# Fitting a minibinder to a death domain-containing protein

The surface this binder covers is a stretch of helices and neighbouring loops, with hydrophobic side chains set among polar and charged ones. It belongs to a death domain-containing protein from Autobranchia.

Target sequence: MSVKPGTKVEPKRSLSAASKKPKESAVLSDGSLAILAREISLDKLNGLVLCMYLNIPNTTIVQASNDATPRGLIDATDTAKIETTQKLLLLWKQLRVGKKEKDNVKELETALREMGKAEIADIIHDKDANNVELSSEALSSA

Starting minibinder, 72 residues: NESPLEAYRRALREAAEARAQDTAFYARENGGYVTPEQQARIDDYYRTMQEKGLRRLKELLRERRAAGLPLQ

Co-folded model of the target and the binder:
């Protein structure tokens, strides 16, 4: 591991984990983000808070909220809140095209920790390490 | 006394109610019709208030985190 080869070539290292880095991370699949949106949106306005910590522009958040309900998220049903968060997370992923998937996962973990959802961030970290999608069972324990 | 999220929710409710009231007022004044220009101005103003509310919410949450206070 030390030095060699590739360094700085680098291997690069490692990379840890070299050859799989370019692929989409399983925790960022559309299905995983849909499950995250469902779990984070059921309490208060946590879906909106997550989107703010992911630095999604306020204009985008307002537009998605108004597209989902006539009054934004005031008296929104759980379905409308989940759909809004899911749409915004998918847009966030689209804005990150060309970035390394490990950086995107780290950004998501950081946002969740900053908003006080460290248990969910830990689950995402573990699932990403095992290259496994998120599941409702894993997140409902958080 | 009011948390940052509660304040945002109240501001959002007030903006949406004002939007609905302005829309109804112009409809009554115009025989049941709000012109596209009137509707666009009403929507744009209240969309601006929604965006301002989000900006304020982010500021308040950042301040609470820096002060070591719970976010909710």
């Amino acid at each position: 591991m030390s030095v060699k080869p590739g360094t700085k070539v680098e291997p690069k290292r490692s990379l840890s984990a070299a050859s799989k880095k370019p692929k989409e991370s399983a925790v960022l699949s559309d299905g995983s983000l849909a499950i995250l949106a469902r779990e984070i949106s059921l309490d208060k306005l946590n879906g909106l808070v997550l989107c703010m910590y992911l630095n999604i522009p306020n204009t985008t958040i307002v537009q998605a909220s108004n597209d989902a309900t006539p009054r934004g998220l005031i008296d929104a049903t759980d379905t409308a809140k989940i759909e809004t968060t899911q749409k915004l997370l998918l847009l966030w992923k689209q804005l990150r095209v060309g970035k390394k998937e490990k950086d995107n996962v780290k950004e998501l973990e950081t946002a969740l920790r900053e908003m006080g959802k460290a248990e969910i961030a830990d689950i995402i970290h573990d699932k990403d390490a095992n290259n496994v999608e998120l599941s409702s069972e894993a997140l409902s324990s958080a | 006394n009011e948390s940052p999220l509660e304040a945002y929710r109240r501001a959002l409710r007030e903006a949406a109610e004002a939007r609905a009231q302005d829309t109804a007022f112009y409809a009554r004044e115009n025989g049941g019709y709000v012109t596209p220009e009137q509707q666009a101005r009403i929507d744009d103003y209240y969309r601006t208030m929604q965006e301002k509310g989000l900006r304020r919410l982010k500021e308040l949450l950042r301040e609470r985190r820096a002060a070591g206070l719970p976010l909710q």

Every complex here is a computed model, and every binding outcome is a prediction rather than a measurement. Each candidate makes its swaps in the parent sequence, meaning the best design so far. Residues belong to the binder unless identified as the target's.

## 1. L54E

Would L54E hurt how this binder sticks to the target?

Yes, it is predicted to hurt badly. Leu54, on helix 2, rests against target Leu48, Asn58 and Ile61, whereas the glutamate candidate has no reliable bound model. Burying a charge in this largely hydrophobic patch is probably costly.

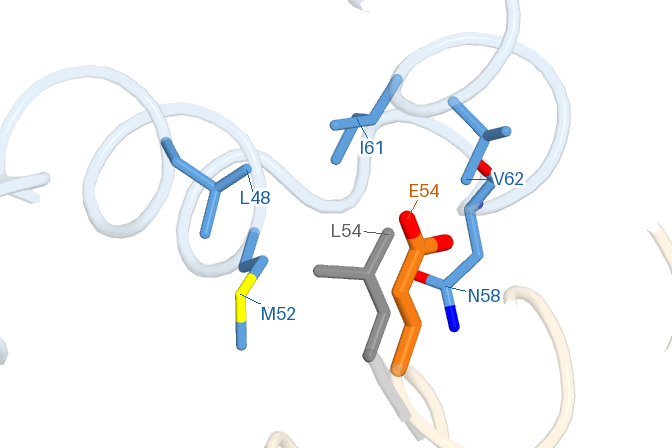
L54E overlaid on the parent's pose, with the old side chain gray, the new one orange, and target residues including Leu48 and Ile61 blue. These views use one predicted model apiece and draw its polar contacts as dashes; the discussion ignores those that don't recur across predictions.

## 2. L5Y/Y46W

Does L5Y/Y46W compromise recognition of the target?

No, predicted recognition improves. On helix 1, Tyr5 keeps leucine's contact with target Val49 and adds target Lys44. On helix 2, Trp46 grazes target Asn66, Pro70, Arg71 and Gly72, where tyrosine makes no lasting contact. Either larger side chain may help by covering more surface, and both enter the parent sequence.

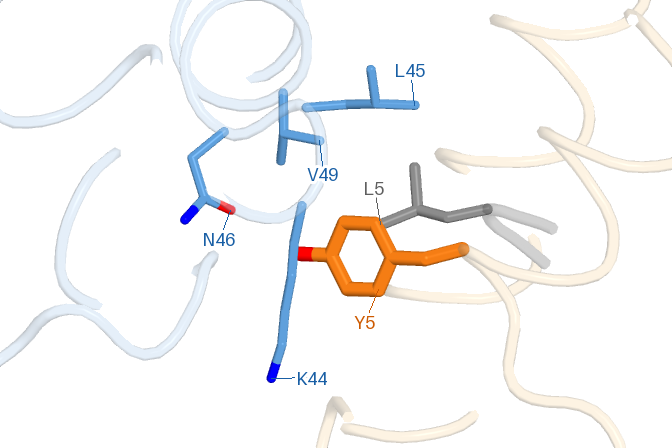
L5Y beside target Lys44, Leu45, Asn46 and Val49.

## 3. L54A/K58F

True or false: relative to the parent sequence, L54A/K58F would favour binding.

False; it is expected to disfavour binding strongly, and no dependable complex emerges. In the parent, Leu54 meets target Met52, Asn58 and Ile61, while Lys58 lies against target Met52 and Tyr53 and hydrogen-bonds to the former's backbone. Alanine may leave a cavity, though phenylalanine could share the blame.

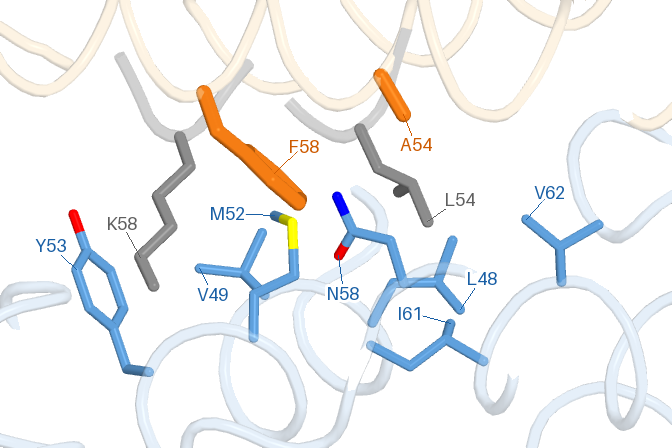
L54A/K58F overlaid on the parent's pose, near target Met52, Tyr53 and Ile61.

## 4. R47I

Does R47I favour or disfavour binding?

Neither, by prediction. Isoleucine on helix 2 settles against target Val62, which arginine only brushes, but the closer fit brings no evident gain. Arg47 stays.

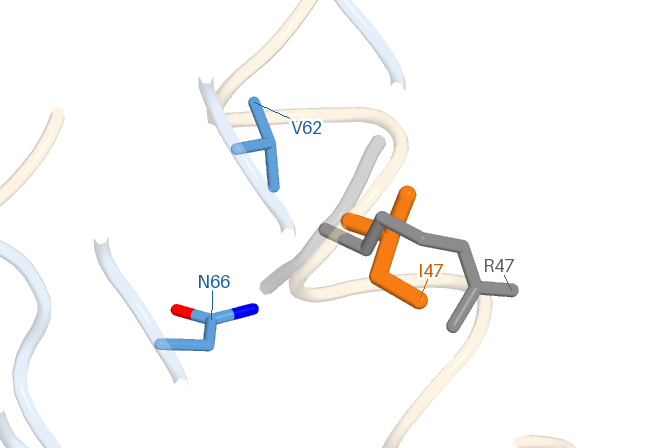
R47I beside target Val62 and Asn66.

## 5. M49E

How does M49E alter the way the binder recognises the target?

Modelled recognition improves, and Glu49 joins the parent sequence. Neither side chain at this helix 2 position steadily touches the target, so contacts do not explain the gain.

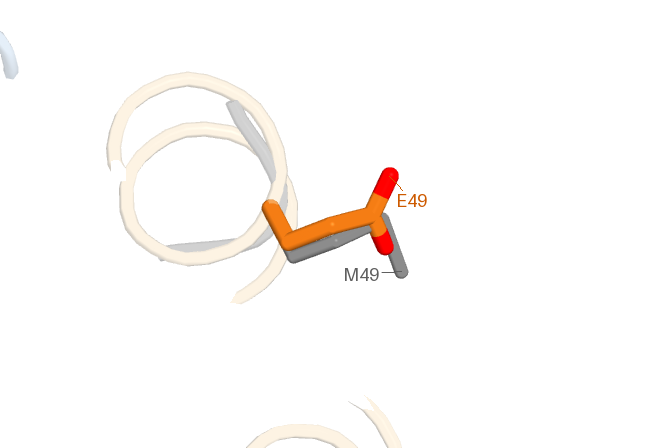
M49E, with no target residue near enough to draw.

## 6. R9Q/R13F

Is the R9Q/R13F candidate worse at binding than the parent sequence?

Yes, it is predicted to be worse. On helix 1, Arg9's hydrogen bond to the backbone of target Ile74 gives way to glancing contacts, and Phe13, like the arginine it replaces, only skims that loop. Losing the bond or the positive charges may outweigh a contact gained between Lys58 and target Tyr53.

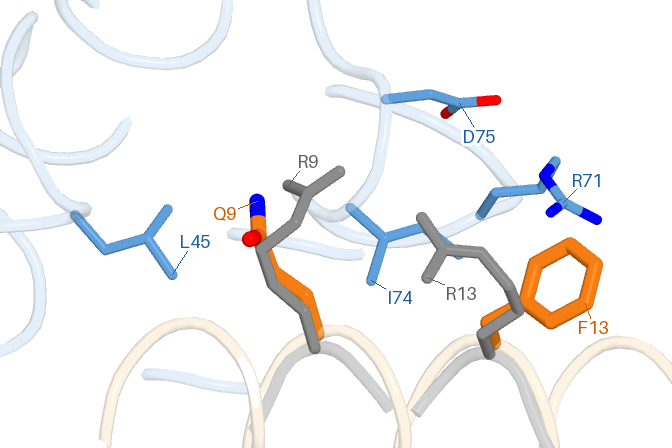
R9Q/R13F beside target Leu45, Arg71, Ile74 and Asp75.

## 7. L61A

Would L61A weaken the binder's hold?

Yes, the predicted loss is large. Leu61, on helix 2, sits against target Val49, while alanine merely grazes target Tyr53. Leu71 also loses target Met115, suggesting that bulk at position 61 supports neighbouring packing.

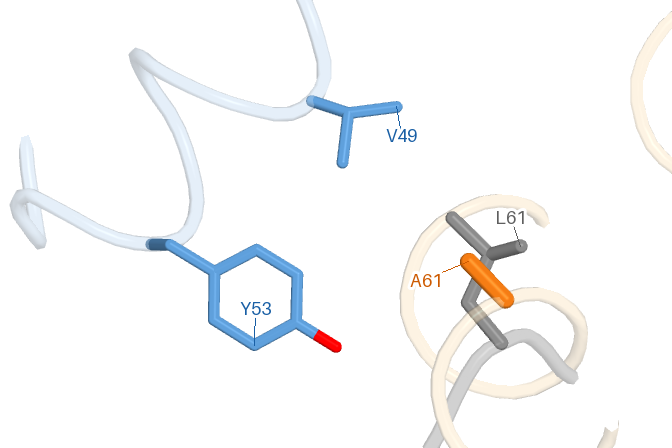
L61A beside target Val49 and Tyr53.

## 8. Y8K/L71Y

Does Y8K/L71Y compromise recognition?

Yes, computed recognition suffers severely, with no trustworthy docked arrangement. In the parent, Tyr8 on helix 1 covers target Leu45 and Leu48, and loop residue Leu71 meets target Met115. Lysine's charge plausibly suits those target leucines poorly, but this pair cannot separate the swaps.

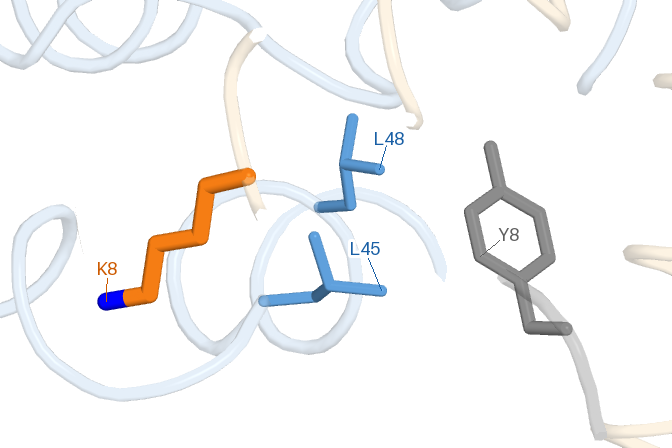
Y8K overlaid on the parent's pose, near target Leu45 and Leu48.

## 9. Q72N

True or false: Q72N would improve on the parent's binding.

False; predicted binding is about the same. The shorter terminal side chain still touches target Lys44 but no longer hydrogen-bonds to it, and Arg65 loses its bond to the backbone of target Glu114. Both bonds appear dispensable. Gln72 stays.

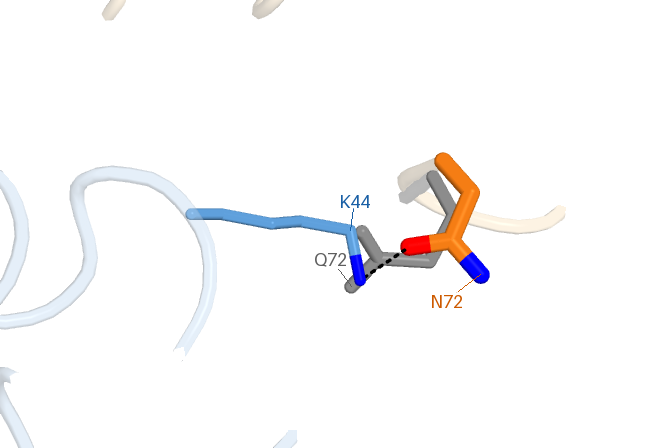
Q72N beside target Lys44.

## 10. R9A/A16L

Is R9A/A16L favourable or unfavourable for binding?

It is favourable in the models and becomes the parent sequence. Leu16, on helix 1, reaches target Arg71, where alanine has no steady partner. Ala9 gives up the backbone hydrogen bond to target Ile74, and Gln72 loosens from target Lys44. The new packing may outweigh these losses, although alanine could also help by stabilising the helix.

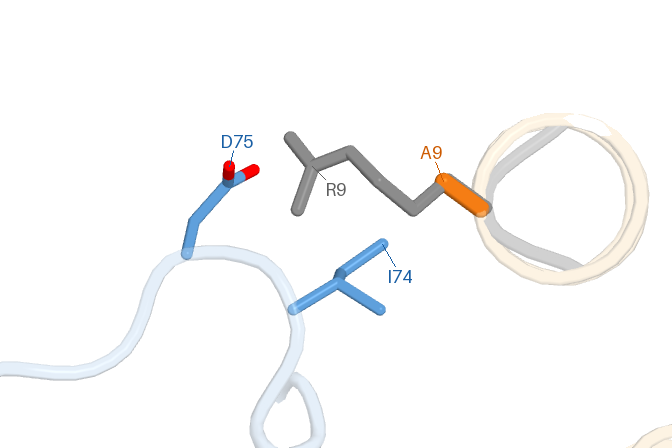
R9A beside target Ile74 and Asp75.

## 11. R64A/Q72N

How does R64A/Q72N change recognition?

Predicted recognition worsens sharply, leaving the binder's placement uncertain. In the parent, Gln72 only brushes target Lys44, and Arg64 on helix 2 has no steady target contact. Since Q72N alone is neutral in an earlier parent, R64A is the likelier cause, for reasons the contacts do not reveal.

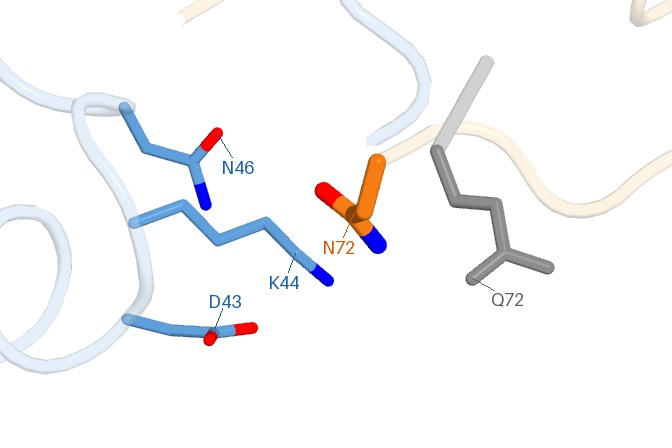
Q72N beside target Asp43, Lys44 and Asn46.

## 12. L71W

Does the L71W candidate bind less well than the parent sequence?

No, they are predicted to be comparable. Tryptophan keeps the contact with target Met115, hydrogen-bonds to its backbone and reaches target Val49, while Ala9 settles against target Ile74. Leucine apparently suffices here, and it stays.

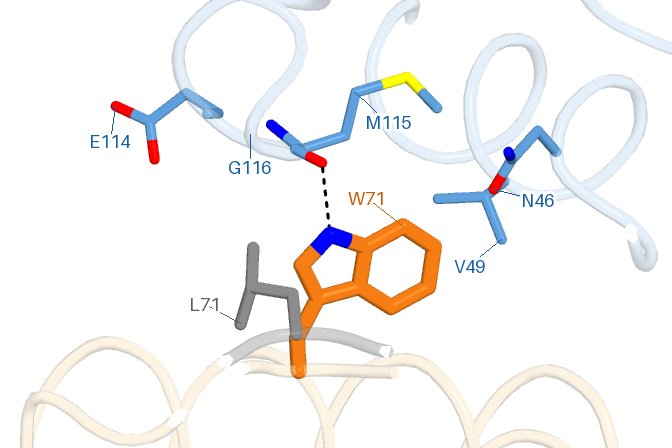
L71W beside target Val49, Glu114 and Met115.

## 13. L12M/K58L

Would L12M/K58L hurt how the binder sticks?

No, it is expected to help, and both swaps enter the parent sequence. Met12 preserves helix 1's contact with target Ile74. Leu58 covers target Met52 and Tyr53, where lysine meets only the methionine. Ala9 and Arg47 also gain packing against target Ile74 and Val62, respectively. Leucine plausibly suits its hydrophobic neighbours better, though neither swap is tested alone.

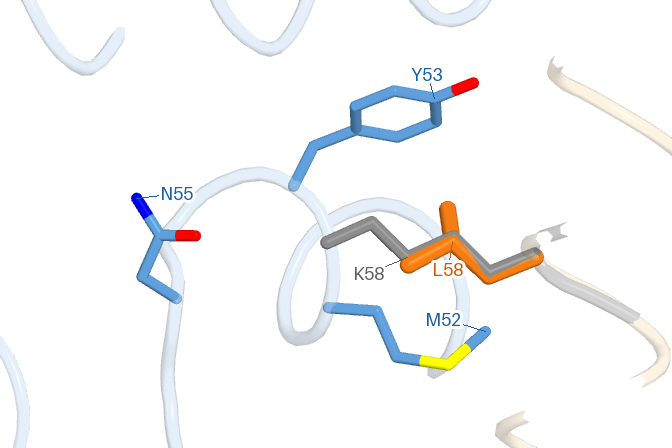
K58L beside target Met52, Tyr53 and Asn55.

## 14. R55P/L58P

Does R55P/L58P impair recognition?

Yes, the predicted damage is severe, and no convincing complex forms. In the parent, Arg55 skims target Asn58, and Leu58 covers target Met52 and Tyr53. Proline cannot donate a helical backbone hydrogen bond, so two of them probably distort helix 2.

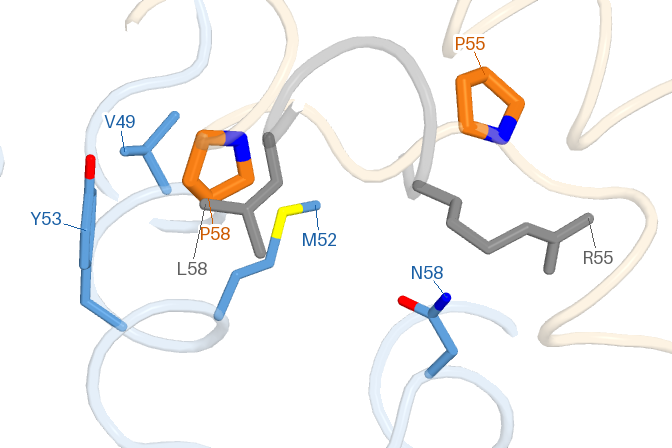
R55P/L58P overlaid on the parent's pose, near target Met52, Tyr53 and Asn58.

## 15. Q50T/R65K

True or false: Q50T/R65K would favour binding.

False; computed binding is far worse. On helix 2, Thr50 still touches target Val62 but lacks glutamine's hydrogen bond to target Asn66, while Lys65 keeps arginine's contact with target Glu114. Leu54 also loses target Leu48. Threonine's shorter reach is a plausible cause, though R65K may contribute.

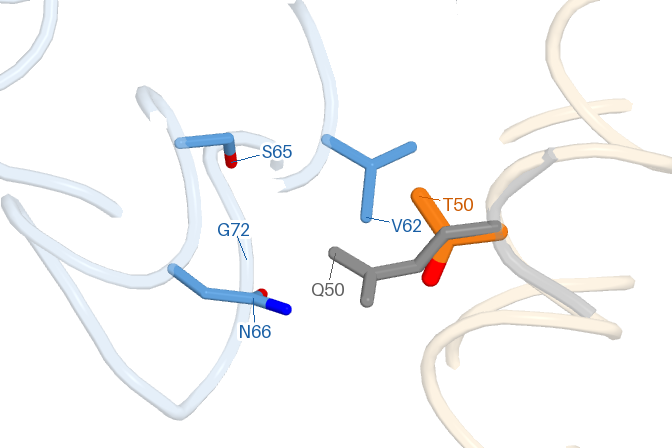
Q50T beside target Val62, Ser65 and Asn66.

## 16. Y5E/A27K

Does Y5E/A27K help or hinder binding?

It is predicted to do neither, so the parent sequence stands. Glu5 retains contact with target Leu45 but loses tyrosine's packing with target Lys44 and hydrogen bond to target Asn46. Position 27, on helix 1, has no steady partner either way. Position 5 seems tolerant, unless Lys27 compensates.

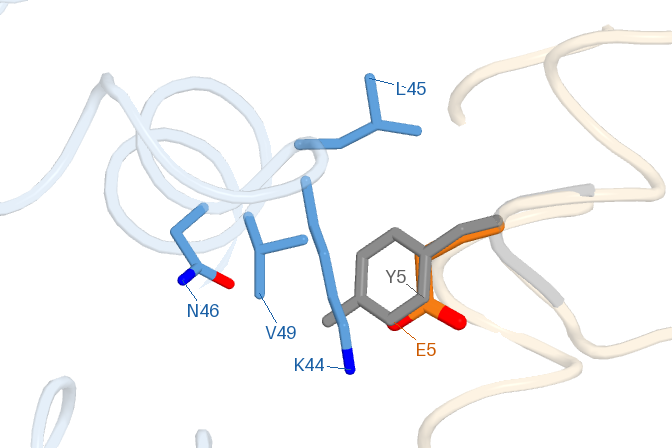
Y5E beside target Lys44, Leu45 and Asn46.

## 17. A15L/W46M

Is the A15L/W46M candidate a poorer binder than the parent sequence?

Yes, it is modelled as poorer. Trp46 hydrogen-bonds to target Asn66 and the backbone of target Pro70, and leans on target Arg71. Methionine keeps none of this, and Arg47 and Leu54 lose target Val62 and Leu48, respectively. Position 15 on helix 1 has no steady contact in either form, making the missing ring the likelier explanation.

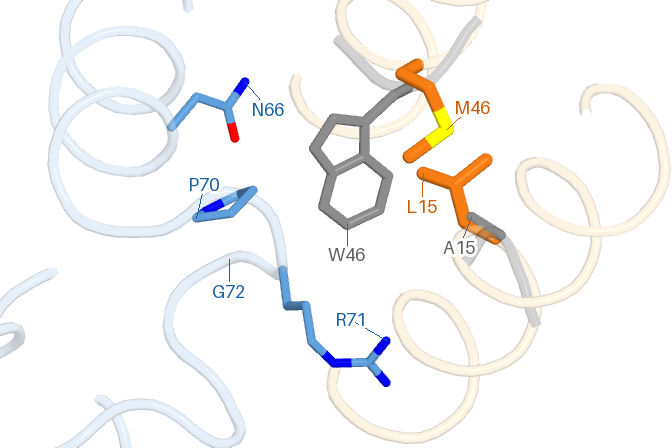
A15L/W46M with target Asn66, Pro70, Arg71 and Gly72.

## What this target wants

The best design is candidate 13, carrying L5Y/R9A/L12M/A16L/Y46W/M49E/K58L. It is predicted to bind far better than the start, with a confidently modelled interface.

Final sequence: NESPYEAYARAMREALEARAQDTAFYARENGGYVTPEQQARIDDYWRTEQEKGLRRLLELLRERRAAGLPLQ

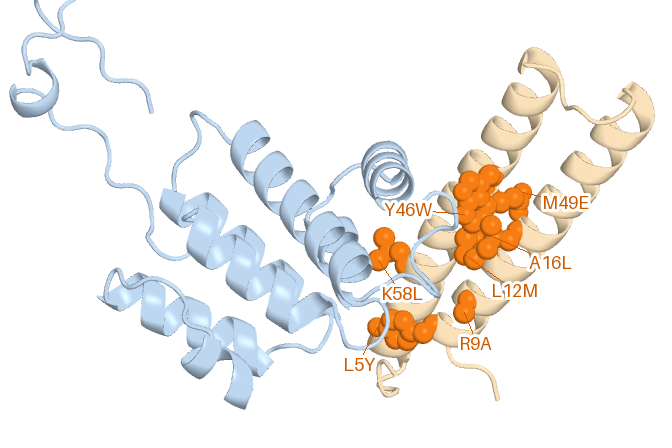
The final complex, with the target pale blue, the binder pale orange and side chains that differ from the start as orange spheres.

The predictions favour a hydrophobic stripe on helix 2, with leucines at 54, 57, 58 and 61 covering target Leu48, Val49, Met52, Tyr53 and Ile61. Beside it, they favour a large ring at 46 and a long polar side chain at 50, as Trp46 and Gln50 both hydrogen-bond to target Asn66. On helix 1, aromatic Tyr8 and hydrophobic Met12 and Leu16 together cover target Leu45, Ile74 and Arg71. Glu49 and probably Arg64 are worth keeping despite lacking steady contacts.

Positions 5, 47, 71 and 72 appear to allow some variety, and extra contacts there need not help. The models disfavour charge at 54, a small side chain at 61 and, judging from paired swaps, lysine at 8 and prolines within helix 2.